# Side-chain replacements in a minibinder against an AlpA family regulator

A tryptophan on a β-strand is the most distinctive residue of this site on the target, an AlpA family phage regulatory protein from Eubacteriales (possibly one domain of it). The binder is a helical protein of 81 residues. All structures and effects described here come from computation, not experiment.

Target sequence: MEYPKKVMNKKELLDMGFTRSYLDRAISVPGQTFAWRMNPANKSSPVMFDTQKFDQWRLREIAVAERARNQRQVVM

Starting binder: SLERELRRRLSEYLSRDPRETSLRLLASFLEAAREGGADSPDARDLFKAIQQFWEYFLRENGVPELFRGYNEELERVRNAQ

A model of the two together, with the target as the first chain:
């Protein structure tokens, strides 16, 4: 997926079609390195994203979900 | 056990220290500068993000006057690339 900037805020990603719940879940992933608070001591401060790292993480999440679905092997 | 409580409070404050965020951003900038040059769009966006982070953080912590010194160091790092 292509992004207009290397660094984008949450509102800019919402404008691209990401949902707030998806972005909020992504921010909450332990150990993630693609998003940061402008003030780490303030959980209400704005969140910024490294779009390349975010997209790499997103694509890995999709691949993991696809693998899990295939391994369940449920014949409809 | 006043000392233990003070140490606990300091530990919580330091875990919210801006250092980790700034180091991650700097590492990302240096990587982008190595790959595409310090004037590449990615490197410029990341450098601006570092400046914005420090300006915001220092202002919110009541020491906006410290930004000039931080920014001078940041500019020196960029110019060395």
């Amino acid at each position: 997926m292509e992004y207009p900037k290397k660094v984008m805020n949450k509102k800019e990603l919402l404008d691209m079609g990401f949902t707030r719940s998806y972005l909020d879940r992504a921010i909450s992933v332990p150990g993630q390195t693609f998003a940061w608070r402008m003030n780490p001591a303030n959980k209400s401060s704005p969140v910024m994203f490294d779009t390349q790292k975010f997209d790499q993480w997103r694509l890995r999440e999709i691949a993991v979900a696809e693998r899990a679905r295939n391994q369940r092997q449920v014949v409809m | 056990s006043l000392e233990r409580e003070l140490r606990r409070r300091l530990s919580e404050y330091l875990s919210r220290d801006p250092r980790e965020t700034s180091l991650r951003l700097l590492a990302s900038f240096l990587e982008a500068a190595r790959e595409g040059g310090a004037d590449s769009p990615d490197a410029r966006d990341l450098f601006k993000a570092i400046q914005q982070f420090w300006e915001y953080f220092l202002r919110e912590n009541g020491v906006p006057e410290l930004f000039r010194g931080y920014n001078e160091e940041l500019e020196r790092v960029r110019n060395a690339q």

At the start, binder helix 2 meets target Trp36, Ala41 and Lys53. Helix 3 runs from target Lys6 and Val7 to the loop that begins at target Met38. Residues belong to the binder unless marked as the target's. Each variant is built on and compared with the current lead, initially the starting design.

## Variant 1

With tyrosine in place of Asp17, isoleucine in place of Leu46 and arginine in place of Glu73, the binder is predicted to grip far more loosely than the current lead. It cannot be placed reliably on the target. In the lead, Asp17 grazes target Pro40, Glu73 has no lasting contact, and Leu46 rests against target Lys6 and Val7. Isoleucine branches closer to the backbone and may fit there less well.

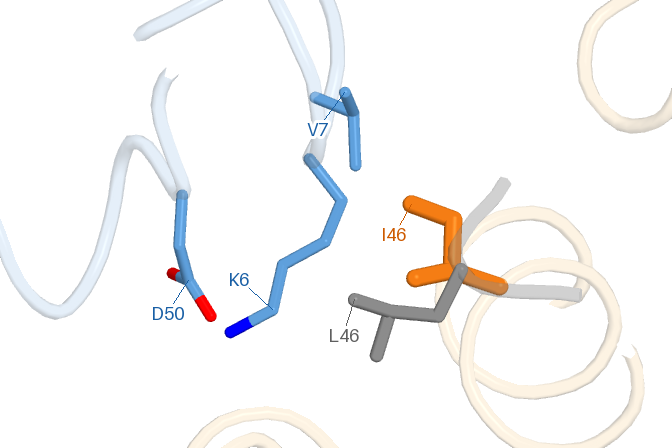
Isoleucine in place of Leu46, laid onto the earlier pose near target Lys6, Val7 and Asp50, with the old side chain gray, the new one orange and target residues blue. Dashes in these pictures mark polar contacts in a single prediction; the text counts only contacts that most of the models share.

## Variant 2

The computed outcome for methionine in place of Arg16 and aspartate in place of Thr21 is a large loss, with no dependable pose. These helix 2 positions originally touch target Ala41 and Trp36, respectively. Burying a carboxylate against the tryptophan ring would be costly, a plausible but unisolated cause.

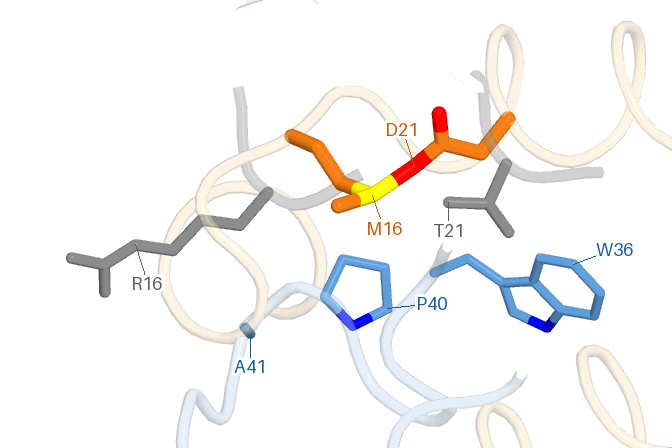
Aspartate at 21 and methionine at 16, laid onto the earlier pose beside target Trp36, Pro40 and Ala41.

## Variant 3

With isoleucine in place of both Thr21 and Leu46, and methionine in place of Glu75, the modelled interaction suffers greatly. The binding position becomes uncertain. Glu75, on helix 4, has no stable partner, whereas the other two meet target Trp36 and target Lys6 and Val7. Isoleucine at 46 is shared with variant 1, which casts some suspicion on it.

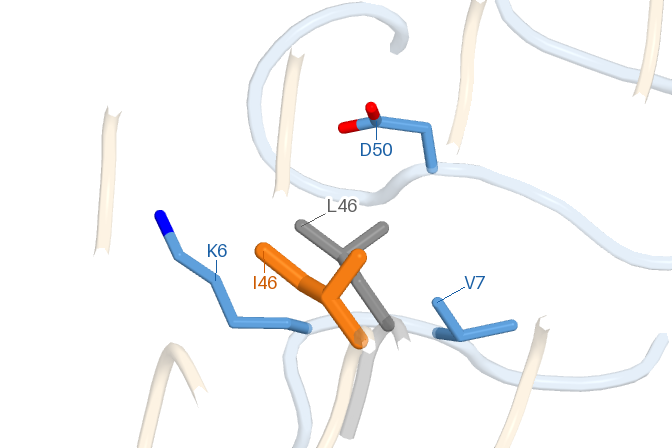
Isoleucine in place of Leu46, with target Lys6, Val7 and Asp50.

## Variant 4

Given glutamine in place of Asp42, asparagine in place of Asp45 and phenylalanine in place of Gln52, the binder is expected to hold much more weakly. No trustworthy complex emerges. In the lead, both aspartates lie against target Lys6, Asp45 hydrogen-bonds to its backbone, and Gln52 only brushes target Met38. The amides probably forfeit attraction to the lysine's positive charge.

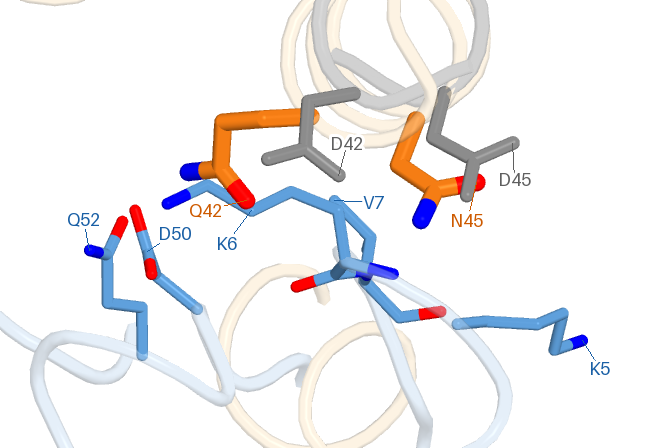
Asparagine at 45 and glutamine at 42, laid onto the earlier pose near target Lys5, Lys6, Val7 and Asp50.

## Variant 5

For leucine in place of Arg16 and aspartate in place of Leu46, the prediction is a heavy loss. The pose is unresolved. Arg16 ordinarily meets target Ala41, while Leu46 covers target Val7 and Lys6. A short, charged aspartate is likely a poor substitute for that nonpolar cover.

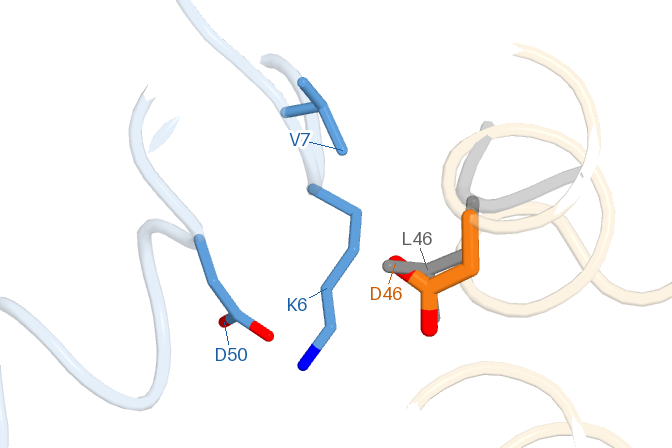
Aspartate in place of Leu46, laid onto the earlier pose with target Lys6, Val7 and Asp50.

## Variant 6

When the binder carries isoleucine in place of Leu46 and glutamate in place of Asn61, the computed interaction suffers badly. Its placement is again unreliable. Asn61 makes only glancing contact with target Asn39 in the lead. A third loss involving isoleucine at 46 suggests that leucine's shape matters beside target Lys6, although the replacement is never tested alone.

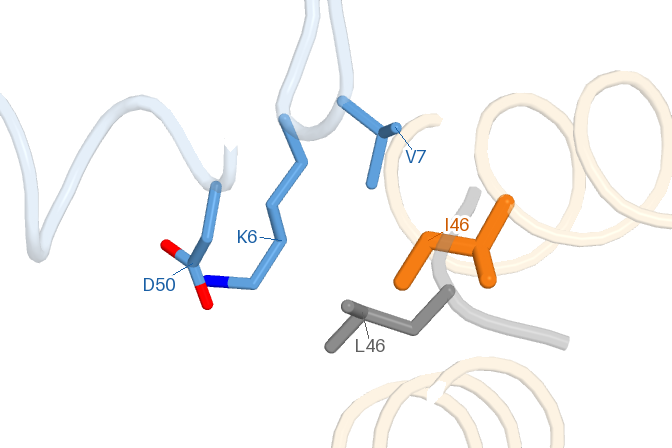
Isoleucine at binder position 46, shown with target Lys6, Val7 and Asp50.

## Variant 7

With lysine in place of Arg16, aspartate in place of Ser28 and lysine in place of Asp45, the predicted grip is far looser. No credible pose remains. The original residues touch target Ala41, hydrogen-bond to target Lys53 and hydrogen-bond to the target Lys6 backbone, respectively. Lysine at 45 may be repelled by target Lys6 and cannot accept a hydrogen bond as aspartate does.

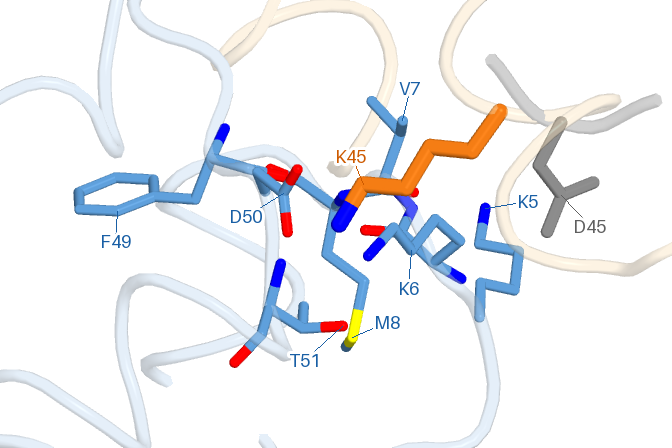
Lysine in place of Asp45, laid onto the earlier pose near target Lys5, Lys6, Val7 and Asp50.

## Variant 8

The modelled result of alanine in place of Asp17, phenylalanine in place of Thr21 and glutamate in place of Tyr56 is a large loss. The docking is uncertain. In the lead, Tyr56 spreads across target Met38, Asn39, Ser45 and Pro46, a surface that glutamate probably covers poorly. Phenylalanine may also crowd target Trp36, while Asp17 has little contact to lose.

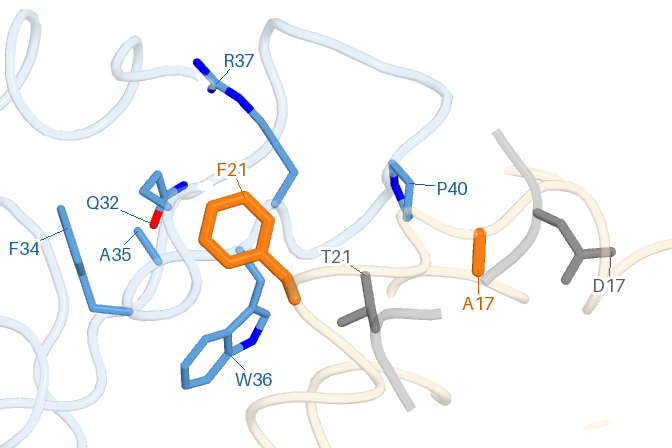
Phenylalanine at 21 and alanine at 17, laid onto the earlier pose near target Trp36, Arg37 and Pro40.

## Variant 9

With valine in place of Arg16, leucine in place of Phe53 and phenylalanine in place of Glu60, the predicted interaction suffers. The decline is clear but milder than the preceding ones, and the pose is still doubtful. Leucine offers less surface than Phe53 to target Met38 and Pro40, and phenylalanine cannot reproduce the hydrogen bond from Glu60 to target Asn39. Either could contribute.

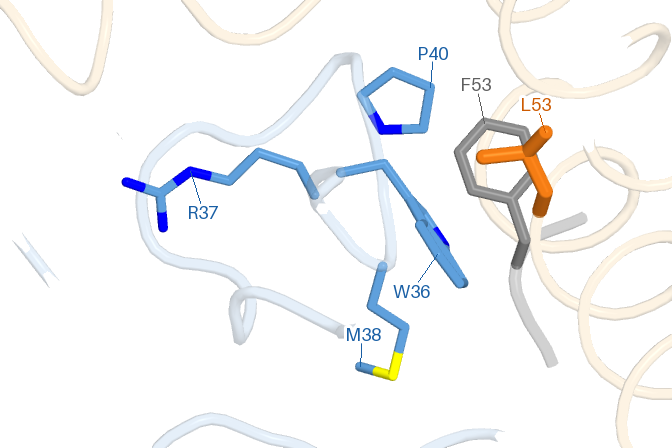
Leucine in place of Phe53, with target Trp36, Arg37, Met38 and Pro40.

## Variant 10

Once it has asparagine in place of both Arg16 and Ser28, and glutamate in place of Asp42, the binder is predicted to hold far less tightly. It settles into no reliable position. The original residues meet target Ala41, Lys53 and Lys6, respectively. The replacements are all polar and preserve the charge at 42, so altered reach may matter, but the contacts identify no cause.

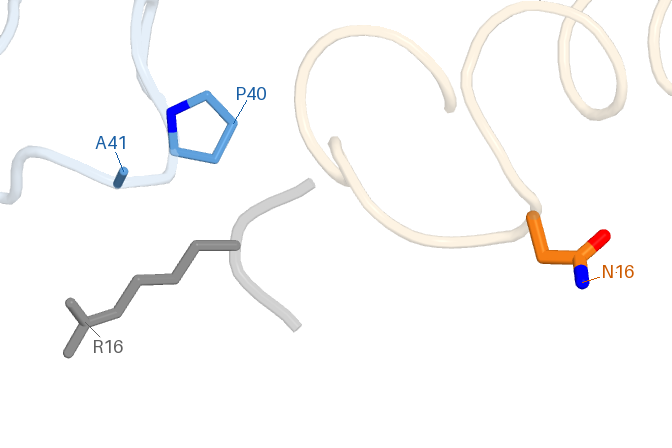
Asparagine in place of Arg16, laid onto the earlier pose beside target Pro40 and Ala41.

## Variant 11

The expected outcome for tyrosine in place of both Arg16 and Arg24 is a steep loss, without a convincing complex. In the lead, Arg16 touches target Ala41 and Arg24 skims target Gln32 and Thr33. Rigid rings may fit these loops less readily than flexible chains, though such modest contacts do not explain the size of the effect.

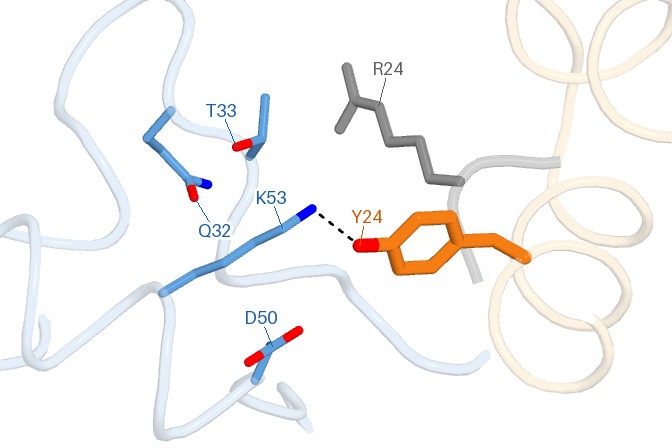
Tyrosine in place of Arg24, with target Gln32, Thr33, Asp50 and Lys53.

## Variant 12

With serine in place of Asp17, phenylalanine in place of Leu46 and tyrosine in place of Glu60, the modelled interaction suffers severely. No pose can be trusted. Asp17 is peripheral in the lead, but the new rings occupy established contact points. Phenylalanine may be too bulky beside target Lys6 and Val7, and tyrosine may miss the hydrogen bond to target Asn39.

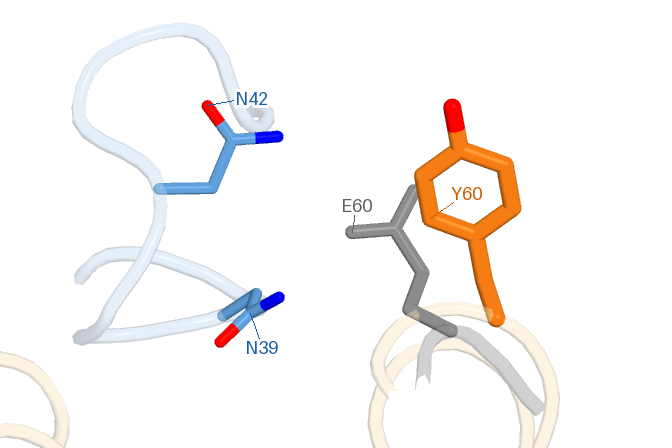
Tyrosine in place of Glu60, laid onto the earlier pose near target Asn39 and Asn42.

## Variant 13

With proline in place of Arg24, phenylalanine in place of Ala49 and histidine in place of Phe53, the computed grip is much weaker. The arrangement is undetermined, and each replacement carries a risk. Proline can disrupt helix 2, phenylalanine may not fit where Ala49 meets target Val7, and histidine brings polarity to the contact with target Met38 and Pro40.

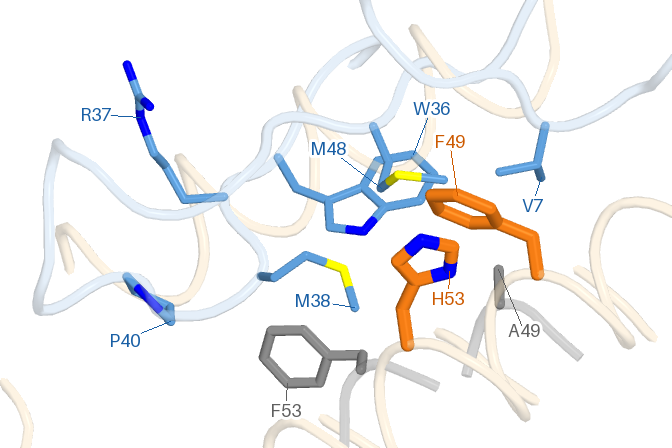
Histidine at 53 and phenylalanine at 49, laid onto the earlier pose near target Val7, Trp36, Met38 and Pro40.

## Variant 14

Tyrosine in place of Ser28, lysine in place of Gln52 and leucine in place of Phe53 yield a large predicted loss, with no secure placement. Tyrosine probably cannot mimic the short hydrogen bond from Ser28 to target Lys53, and Gln52 has only marginal contact with target Met38. As in variant 9, leucine at 53 may leave that methionine poorly covered.

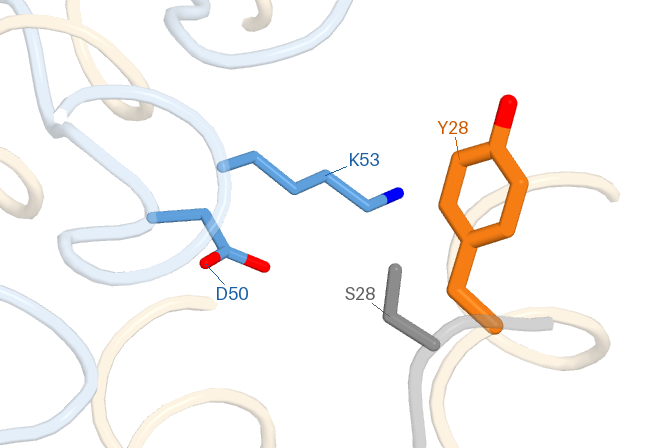
Tyrosine in place of Ser28, laid onto the earlier pose with target Asp50 and Lys53.

## Variant 15

With asparagine in place of both Arg24 and Asp42, the interaction is expected to suffer greatly. The pose is again indefinite. Asparagine may be too short to follow Arg24 toward target Gln32 and Thr33. At 42 it keeps aspartate's shape but removes the charge beside target Lys6.

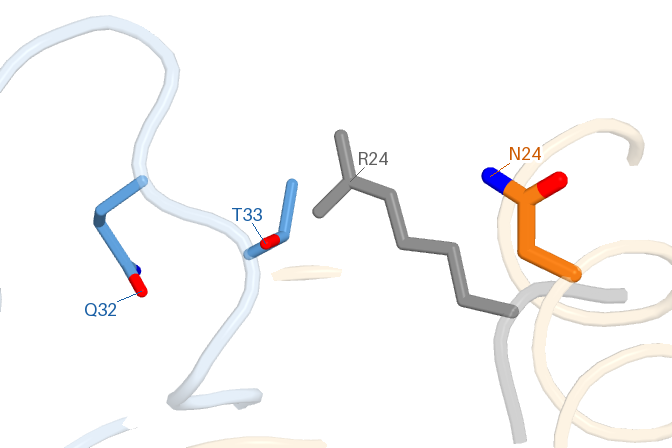
Asparagine in place of Arg24, laid onto the earlier pose near target Gln32 and Thr33.

## Variant 16

With proline in place of Glu12, alanine in place of Arg16 and tyrosine in place of Asp17, the binder is predicted to grip far more tightly than the current lead. None of these new helix 2 residues holds a steady contact, and the former touches on target Ala41 and Pro40 disappear. Pro18 now meets target Pro40, while Tyr56 loses target Asn39.

The benefit may be indirect, perhaps through proline reshaping the start of the helix, but no single replacement can be credited. Arg16 is evidently dispensable in this combination, and Tyr17 also occurs in the much weaker variant 1. This design becomes the current lead, carrying all three replacements forward.

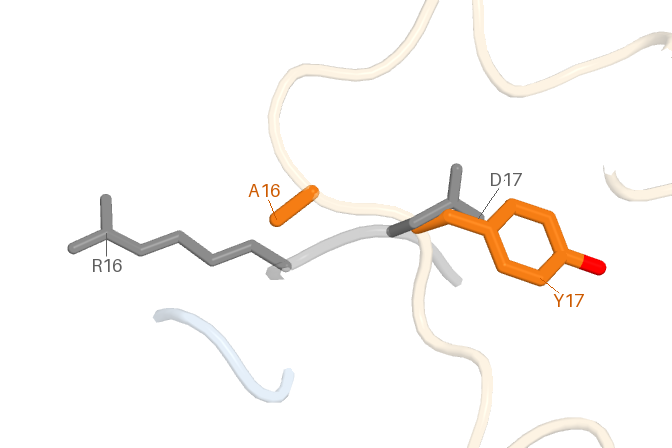
Alanine at 16 and tyrosine at 17, with the old binder laid onto the new pose and no target residue near enough to draw.

## Variant 17

The computed outcome for proline in place of Ser11, arginine in place of Ala27 and glutamine in place of Arg44 is a large loss. None of these positions has a persistent target contact before or after. Elsewhere, Leu14 gains target Pro40 and Ala41, and Tyr17 hydrogen-bonds to the target Arg37 backbone. Pro18 and Phe53 lose target Pro40, and Leu46 loses target Val7. A loop proline next to Pro12 may shift helix 2, but this mixed exchange does not explain the decline. The lead is retained.

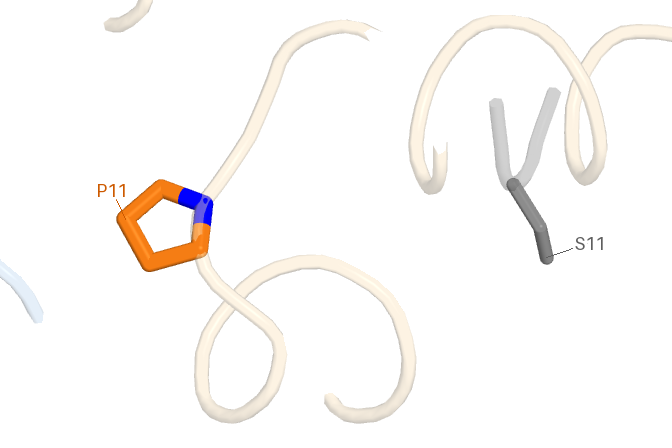
Proline in place of Ser11, with the old binder laid onto the new pose and no target residue within drawing range.

## Variant 18

With isoleucine in place of Thr21 and glutamine in place of Tyr56, the predicted interaction suffers heavily. A dependable pose is lost. In the current lead, Thr21 meets target Trp36 and Tyr56 lies against target Met38 and Pro46. As in variant 8, a flexible polar chain probably cannot stand in for the ring on these nonpolar residues.

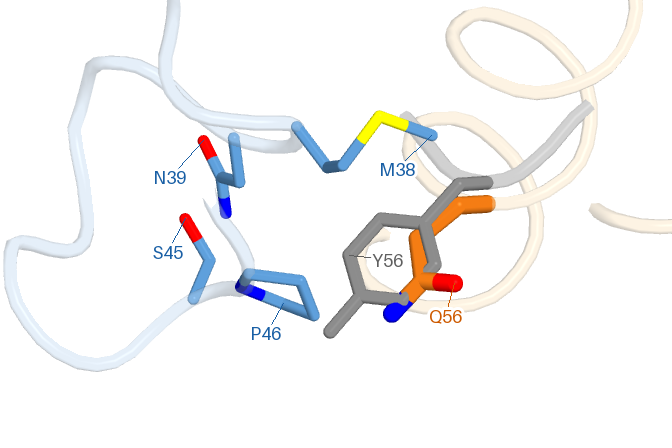
Glutamine in place of Tyr56, laid onto the earlier pose with target Met38, Asn39, Ser45 and Pro46.

## Variant 19

Given phenylalanine in place of Pro18 and isoleucine in place of Thr21, the binder is predicted to grip more tightly than the current lead. Ile21 keeps the contact with target Trp36, plausibly helped by exchanging a hydroxyl for nonpolar surface. Its presence here also points toward the loss of Tyr56 as the problem in variant 18.

Phe18 has no lasting contact, but Tyr13 and Leu14 take over on target Pro40, and Tyr17 hydrogen-bonds to the target Arg37 backbone. Removing proline may let helix 2 settle differently. Leu46 loses target Val7, Phe53 loses target Pro40 and Phe57 loses target Asn39. Several of these shifts also occur in variant 17, so they cannot alone explain the gain. Both replacements are kept, with their contributions unseparated.

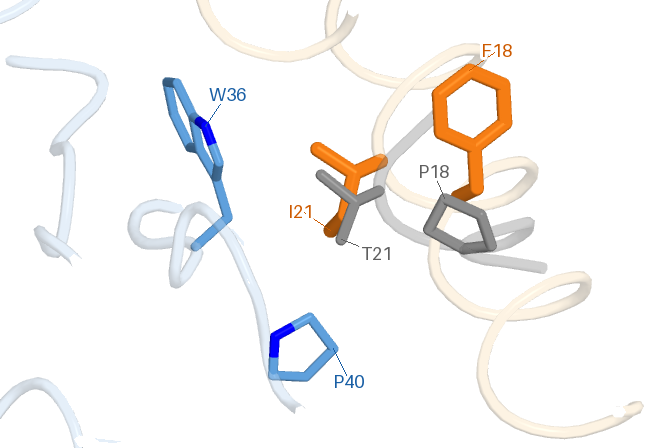
Isoleucine at 21 and phenylalanine at 18, with target Trp36 and Pro40.

## What the predictions favor

Variant 19 is the best design overall, with a confidently modelled interface and far better predicted binding than the start. It carries Pro12, Ala16, Tyr17, Phe18 and Ile21.

Final binder: SLERELRRRLSPYLSAYFREISLRLLASFLEAAREGGADSPDARDLFKAIQQFWEYFLRENGVPELFRGYNEELERVRNAQ

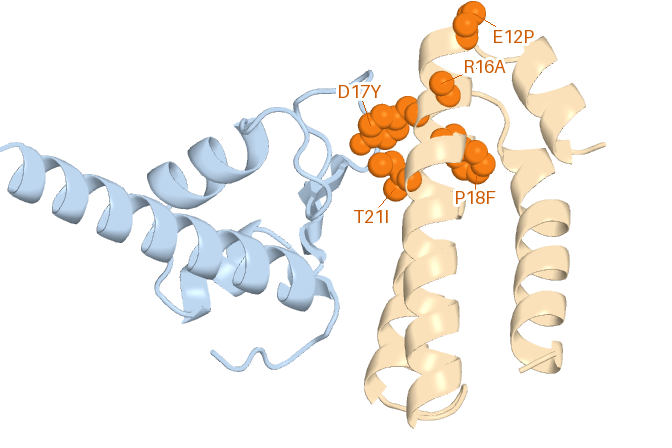
The whole final complex, with the target pale blue, the binder pale orange and side chains that differ from the start as orange spheres.

Because every variant combines replacements, preferences at single positions remain inferences. The predictions favor nonpolar cover for the target's central strand and loop. Ile21, Leu25 and Phe53 surround target Trp36, while Tyr13, Leu14, Tyr17 and Phe57 gather on target Pro40. Aromatic rings at 53 and 56 cover target Met38, with Tyr56 extending to target Asn39, Ser45 and Pro46.

Around this core, the models favor Asp42, Asp45 and Leu46 at target Lys6, and a small Ala49 against target Val7. Hydrogen bonds link Tyr17, Arg24 and Asp45 to the backbone of target Arg37, Thr33 and Lys6, respectively. Asn61 hydrogen-bonds to target Asn39, with Glu60 alongside.

The predictions argue against removing the negative charges near target Lys6, exchanging Leu46, shrinking the rings at 53 and 56, or setting a charge against target Trp36. Positions without target contacts also deserve care, since replacements near the start of helix 2 accompany both the large predicted gain and a large predicted loss.